A binder for this site on bacterial hemerythrin faces a mixed chemical surface. Helices and a neighboring loop present methionine, proline and other nonpolar side chains close to acidic and basic ones. Covering the former sheds ordered water, whereas burying the latter carries a cost, and a 63-residue minibinder with two helices must strike a balance.

The target sequence is: MKPTDQLKKEHEAILLLLRVLDKVAARLEAGERVDATDLDRMLEFIRIFADRCHHGKEETFLFPALEEAGMPREGGPVGVMLQEHDQGRRYVEALSKAVAGYQADDPEAAASFAASARSYIQHLTQHIEKENHILFPMADRFLSDGKQKALLNAFDRIEEEVVGKGKHEEFHLLLDHLSEVYLK

The starting binder is: MTNFEKLPLEKLEEIARFTRRDFYLYVAGKKSAGARRFKKSFLEIFGVLMKEIRKKRRELGRS

Structure prediction before any mutation:
């Protein structure tokens, strides 16, 4: 198994959450109430699974390995992906503010949530597509088998430190719950 | 490595536009050994992508 295969599998989980996020935004725009616990848990998934763990693996280990192998950072694809991670974090902060507004019965919260969610979804979907279909296949060509094995070991360590076994199970159950509620 | 055959034409065209804009054009003028290796690898993958796009356009009558 390649380190990029692990990252692509994680993208599948993230894309599933984005589908839920789109449905939640639509419900809120329609004036439907949404369980605030679901909103809080979606934010936790984004912050821990998608950002601290998944993007952390890329920022701490994958991208530096690509730079060492000769892929340009400044003015190149690594720099673009890092900038997009930062922009994604800004969309998450906007989304977090909208969730807080919703819990405080702010009449503008549904519109703020929908706008932030759509921006985040579009941004992150395009980001993932560039990684899955172009950057990761290039990474497979740039990295030796030995380097790829070292990356997998590093990924296991960051998974344990950032997410841990119990939180992995919680996120799996969360995705099952959200799919049942919002995608059926 | 890359299974473009399974993706719809509209998705392939988006991927081509984004990655040419963000990956290729950005490094096109650079001369380092790393930039040359990157360009070679990119063009190999991008060539496969464009070949599939042209094939799907012919099948849909868009070529």
């Amino acid at each position: 198994m390649k380190p990029t295969d692990q990252l692509k599998k994680e993208h599948e989980a993230i894309l599933l959450l984005l589908r839920v996020l789109d449905k939640v935004a639509a419900r809120l725009e329609a004036g439907e109430r949404v369980d605030a616990t679901d909103l809080d848990r979606m934010l936790e998934f984004i912050r821990i699974f998608a950002d601290r763990c998944h993007h952390g693996k890329e920022e701490t280990f994958l991208f530096p390995a690509l730079e060492e192998a000769g892929m340009p950072r400044e003015g190149g694809p690594v720099g673009v992906m890092l900038q997009e991670h930062d922009q994604g974090r800004r969309y998450v902060e906007a989304l977090s503010k909208a969730v807080a507004g919703y819990q405080a019965d702010d009449p503008e919260a549904a519109a703020s949530f929908a706008a932030s969610a759509r921006s985040y979804i579009q941004h992150l979907t395009q980001h993932i597509e560039k990684e899955n279909h172009i950057l990761f296949p290039m990474a497979d060509r740039f990295l030796s088998d030995g380097k790829q094995k070292a990356l997998l070991n590093a990924f296991d360590r960051i998974e344990e430190e950032v997410v841990g076994k119990g939180k992995h199970e919680e996120f799996h159950l969360l995705l099952d719950h959200l799919s049942e509620v919002y995608l059926k | 490595m890359t299974n473009f055959e399974k993706l719809p034409l509209e998705k392939l065209e988006e991927i081509a536009r984004f990655t040419r804009r963000d990956f290729y054009l950005y490094v096109a003028g650079k001369k380092s050994a790393g930039a040359r290796r990157f360009k070679k690898s990119f063009l190999e993958i991008f060539g496969v992508l464009m070949k599939e796009i042209r094939k799907k356009r012919r099948e849909l009558g868009r070529s």

All structures and outcomes here are predictions, with no experimental affinity measurements behind them. Each step compares a variant with the template, the best design up to that point. Mutations are always in the binder, and every target residue discussed is numbered 69 or higher.

## Step 1: S41V

S41V is predicted to improve binding greatly. In the binder's second helix, Ser41 only grazes the target's Met138, Arg141 and Phe142, whereas valine rests against all three. A branched hydrocarbon probably suits this largely nonpolar patch better than a small hydroxyl group does. The variant becomes the template.

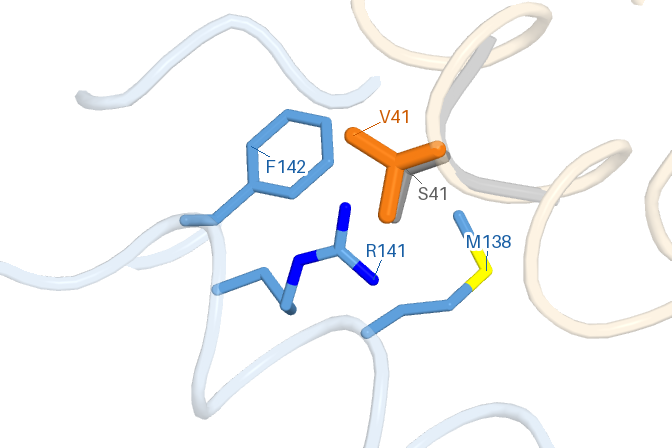
S41V beside target Met138, Arg141 and Phe142, with the old side chain gray, the new one orange and target residues blue. The close-ups each come from a single predicted structure, whose polar contacts are dashed; a bond that most other predictions lack is treated as absent in the text.

## Step 2: R37F

R37F comes out behind in the prediction. Arg37, a turn from Val41, lies against target Phe142 and hydrogen-bonds to the backbone of Ala69 and Arg141. Phenylalanine keeps the Phe142 contact, but its ring cannot donate those hydrogen bonds, which likely explains the setback. Arg37 stays.

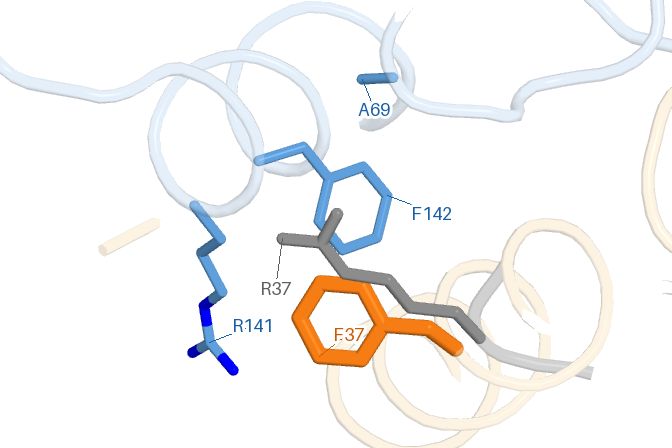
R37F with target Ala69, Arg141 and Phe142.

## Step 3: R21I+D22Y

The pair R21I+D22Y is predicted to be severely damaging. In the first helix, Arg21 sits near the like charge of target Lys130. Asp22 forms a salt bridge with that lysine, touches Val80 and lies near Glu84. The variant cannot be placed reliably on the target, so its contacts are unknown. Loss of the salt bridge is a plausible cause, although the two mutations cannot be judged separately. Neither is kept.

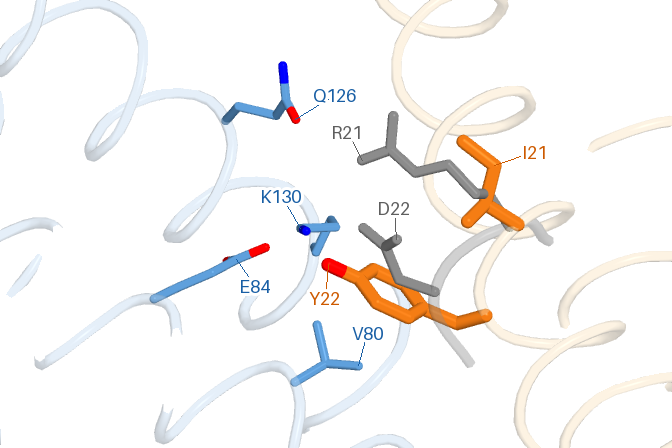
R21I+D22Y laid onto the template's pose, with target Val80, Glu84, Gln126 and Lys130.

## Step 4: T19F

T19F is predicted to impair binding. From the first helix, Thr19 meets target Lys130 and Ile134. Phenylalanine retains only Ile134, and the binder's nearby Phe23 trades its contact with Leu135 for one with Val80. The ring may be too bulky for this position, disturbing how the helix sits. The template keeps threonine.

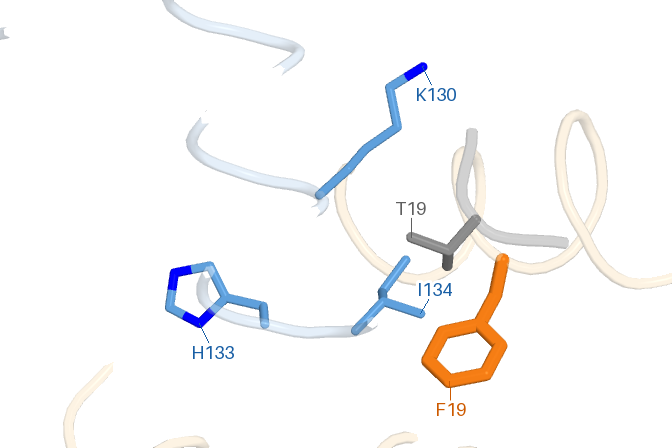
T19F near target Lys130, His133 and Ile134.

## Step 5: K30Y+V41F

Together, K30Y+V41F are predicted to be neutral. The binder's loop residue Lys30 has no consistent partner, while tyrosine reaches target Pro72 and Gly76. Phe41 meets the same three residues as valine. Elsewhere some contacts form and others disappear, including that of binder Ile15 with Ile134, so gains and losses may cancel. The template is unchanged.

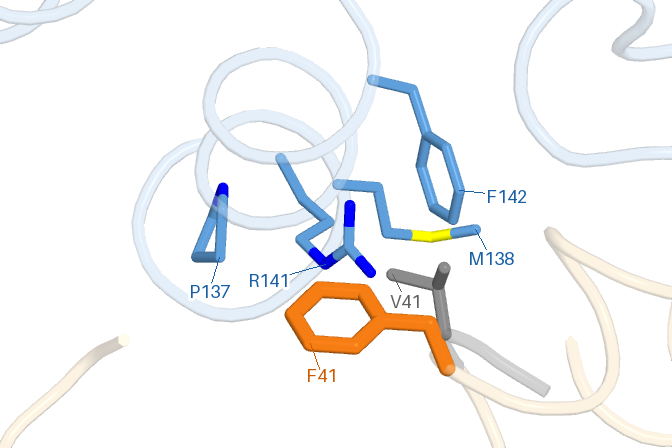
V41F with target Pro137, Met138, Arg141 and Phe142.

## Step 6: D22L

D22L is predicted to diminish binding sharply. Leucine keeps the contact with target Val80, adds Pro77 and removes a negative charge near Glu84, but it gives up the salt bridge to Lys130. Binder Phe23 also loses Pro77 and Met81. As step 3 suggested, the charge pair seems worth more here than extra nonpolar surface. Asp22 remains.

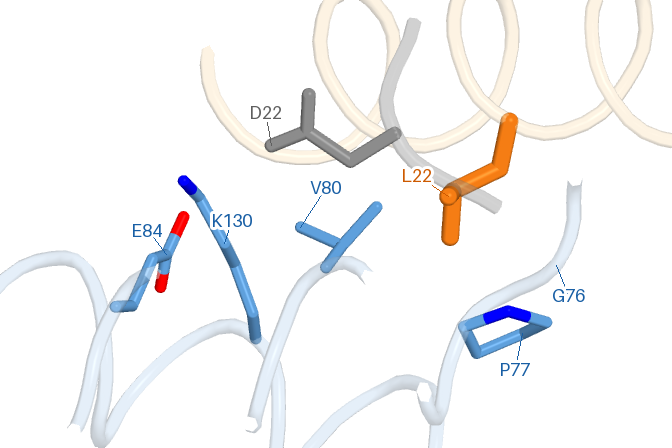
D22L among target Gly76, Pro77, Val80, Glu84 and Lys130.

## Step 7: I15H+E44Q

With I15H+E44Q, the design comes out far behind in the prediction. In the template, Ile15 of the first helix covers target His133 and Ile134, and Glu44 of the second forms a salt bridge with Arg141. The variant yields no dependable bound structure. Either a more polar residue at 15 or the missing charge at 44 could be responsible, and both mutations are dropped.

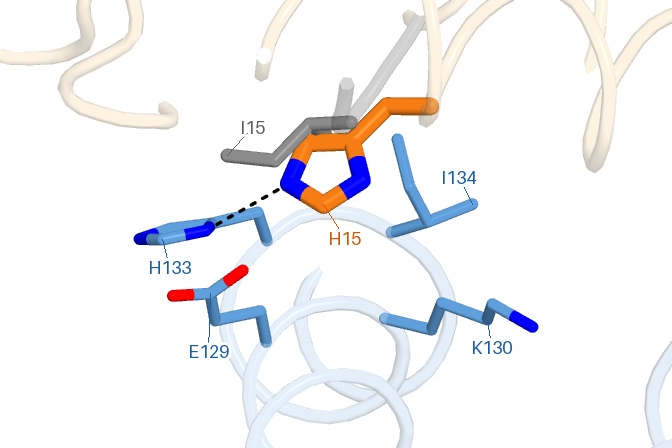
I15H with target Glu129, Lys130, His133 and Ile134.

## Step 8: K11H+R37W

K11H+R37W is predicted to be strongly deleterious. Lys11 in the first helix forms a salt bridge with target Glu129, which histidine scarcely reaches. Trp37 still lies against Phe142 but lacks arginine's hydrogen bonds to the target backbone. That loss echoes step 2, though the share due to each mutation is unknown. The template stands.

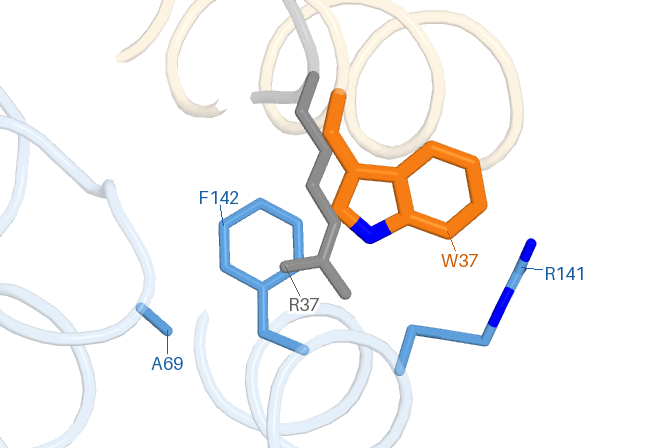
R37W beside target Ala69, Arg141 and Phe142.

## Step 9: E14R+G34N

E14R+G34N is predicted to boost binding. Glu14 in the first helix faces the like charge of target Glu129, and arginine turns that encounter into a salt bridge, while Lys11 gives up its own. In the second helix, Asn34 settles against Gly70, which Gly34 only brushes. Relieved repulsion and closer packing may both contribute, and both mutations enter the template.

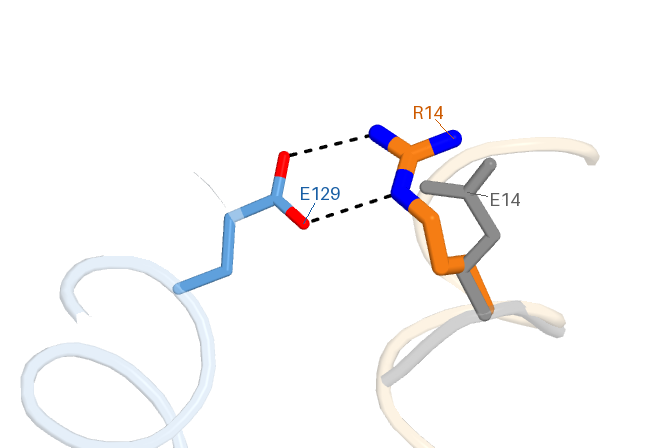
E14R and target Glu129.

## Step 10: F4I

F4I is predicted to be tolerated, without a clear gain. In the binder's N-terminal loop, isoleucine makes fuller contact with target His133 than Phe4 does, and the Lys11 salt bridge to Glu129 returns. These added contacts do not explain the unchanged result. Phe4 is retained.

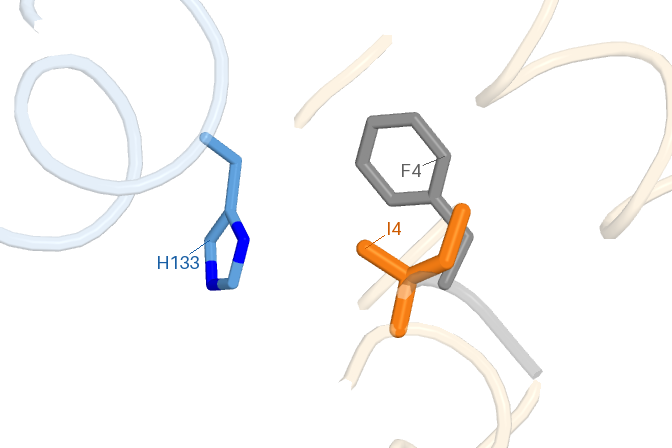
F4I next to target His133.

## Step 11: T2Q

T2Q comes out level in the prediction. Thr2, in the same loop, touches target His133, whereas glutamine touches Pro137. One peripheral contact apparently substitutes for another, and the template keeps Thr2.

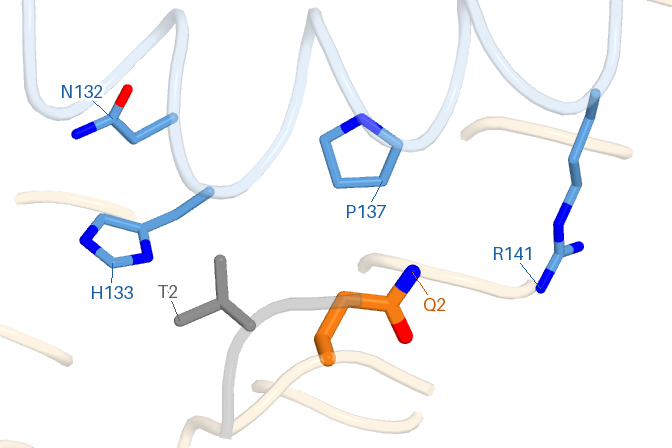
T2Q with target Asn132, His133, Pro137 and Arg141.

## Step 12: M1V+I45F

The combination M1V+I45F is predicted to impair binding severely. The binder's first residue makes only glancing contact, with target Arg141 before and His133 after. In the second helix, Ile45 sits on Pro137 and Met138, and phenylalanine keeps both while adding Arg141. The contacts alone do not account for so large a loss. An ill-fitting ring is possible, but M1V cannot be excluded. Neither is adopted.

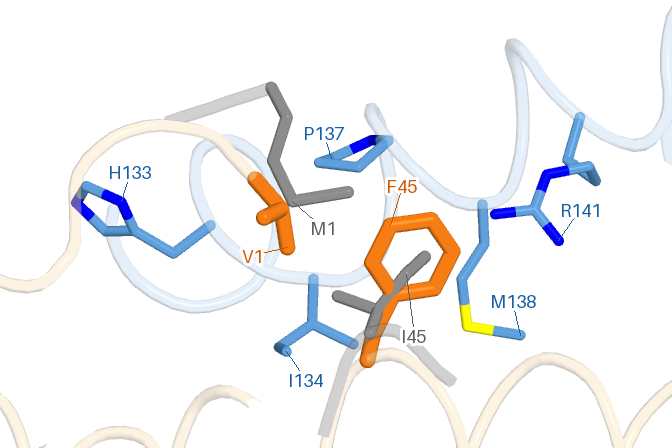
M1V+I45F with target His133, Ile134, Pro137, Met138 and Arg141.

## Step 13: V41A

V41A is predicted to be deleterious. Alanine still reaches target Phe142 but loses valine's contacts with Met138 and Arg141. Taken with the serine of the starting binder, this suggests that position 41 needs enough bulk to span the patch. Valine stays.

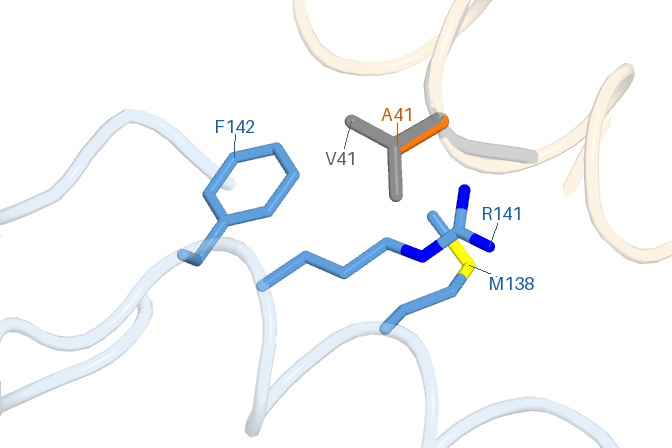
V41A facing target Met138, Arg141 and Phe142.

## Step 14: Y26P

Y26P comes out ahead in the prediction. Late in the first helix, tyrosine and proline both lie against target Gly75, but in the variant binder Lys30 gains a hydrogen bond to the backbone of Glu74. Proline often disrupts helices, yet here its compact ring may let the binder settle against the target's loop. Pro26 is carried forward.

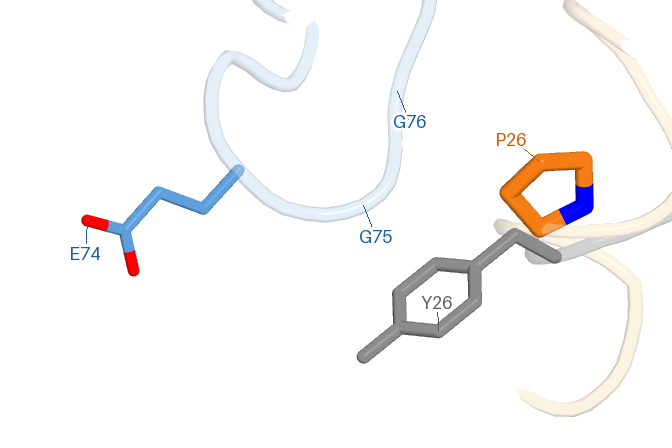
Y26P beside target Glu74, Gly75 and Gly76.

## Step 15: T2S+T19S

T2S+T19S is predicted to be neutral. Thr2 now touches target His133 and hydrogen-bonds to its backbone, while Ser2 holds no lasting contact. Ser19 keeps Ile134 but loses Lys130. Phenylalanine lost that same contact in step 4, so bulk is the likelier explanation of that earlier result. Both threonines remain in the template.

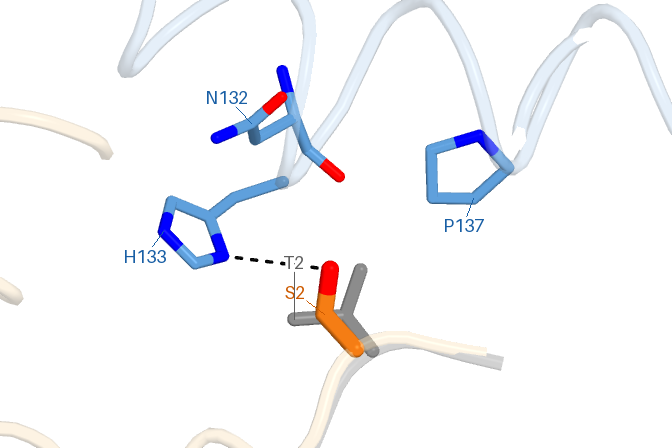
T2S near target Asn132, His133 and Pro137.

## Step 16: K11Q+F18N

K11Q+F18N is predicted to be beneficial. Lys11 rests against target Glu129 without a salt bridge in this template, and glutamine adds a hydrogen bond to that contact. Two turns along the first helix, Phe18 lies on Gln126 and Lys130, while asparagine hydrogen-bonds to Gln126 and still touches Lys130. Amides seem well matched to this polar stretch, though neither mutation is tested alone. Both join the template.

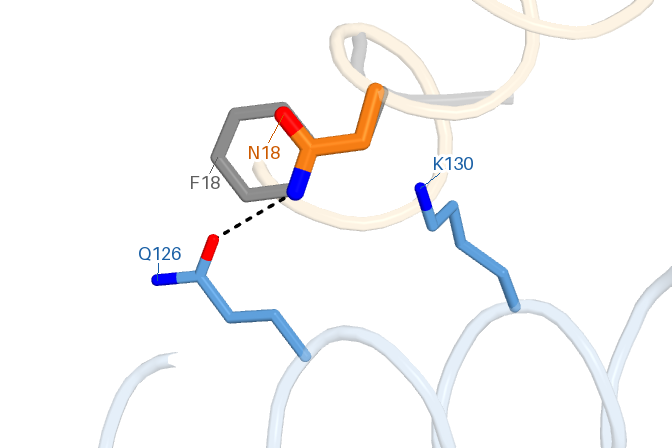
F18N with target Gln126 and Lys130.

## The resulting design

The best design of the series carries K11Q+E14R+F18N+Y26P+G34N+S41V. It comes out far ahead of the starting binder in the prediction, and its interface is modelled with confidence.

Its sequence is: MTNFEKLPLEQLERIARNTRRDFYLPVAGKKSANARRFKKVFLEIFGVLMKEIRKKRRELGRS

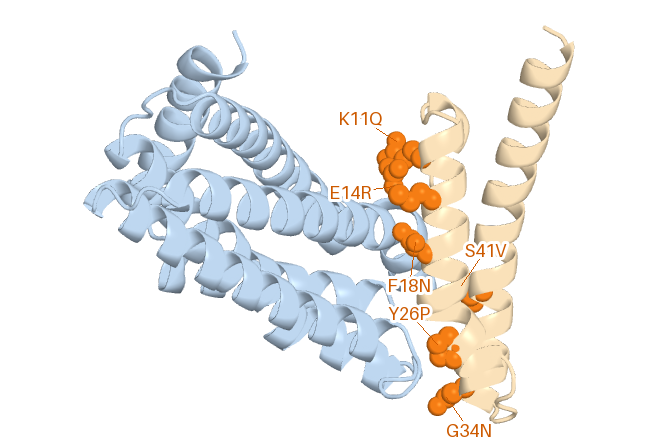
The final complex, with the target pale blue, the binder pale orange and side chains that differ from the start as orange spheres.

The predictions favor a nonpolar center bordered by matched polar groups. Binder Phe23, Phe38 and Phe42, never varied here, cover the target surface around Pro77, Ile134 and Met138, flanked by Ile15 and Ile45. Position 41 needs a nonpolar side chain large enough to span Met138, Arg141 and Phe142, and valine suffices. Position 19 suits a small side chain, and compact Pro26 suits the target's loop.

At the border, the predictions favor Asp22 opposite Lys130 and Arg37 within reach of the target backbone, while Glu44 pairs with Arg141. Arg14, Gln11 and Asn18 complement Glu129 and Gln126, and Asn34 meets Gly70, although the evidence for these four comes from double mutations. The changes to avoid are removing the charge at 22, shrinking 41, and placing aromatic rings at 19, 37 or possibly 45.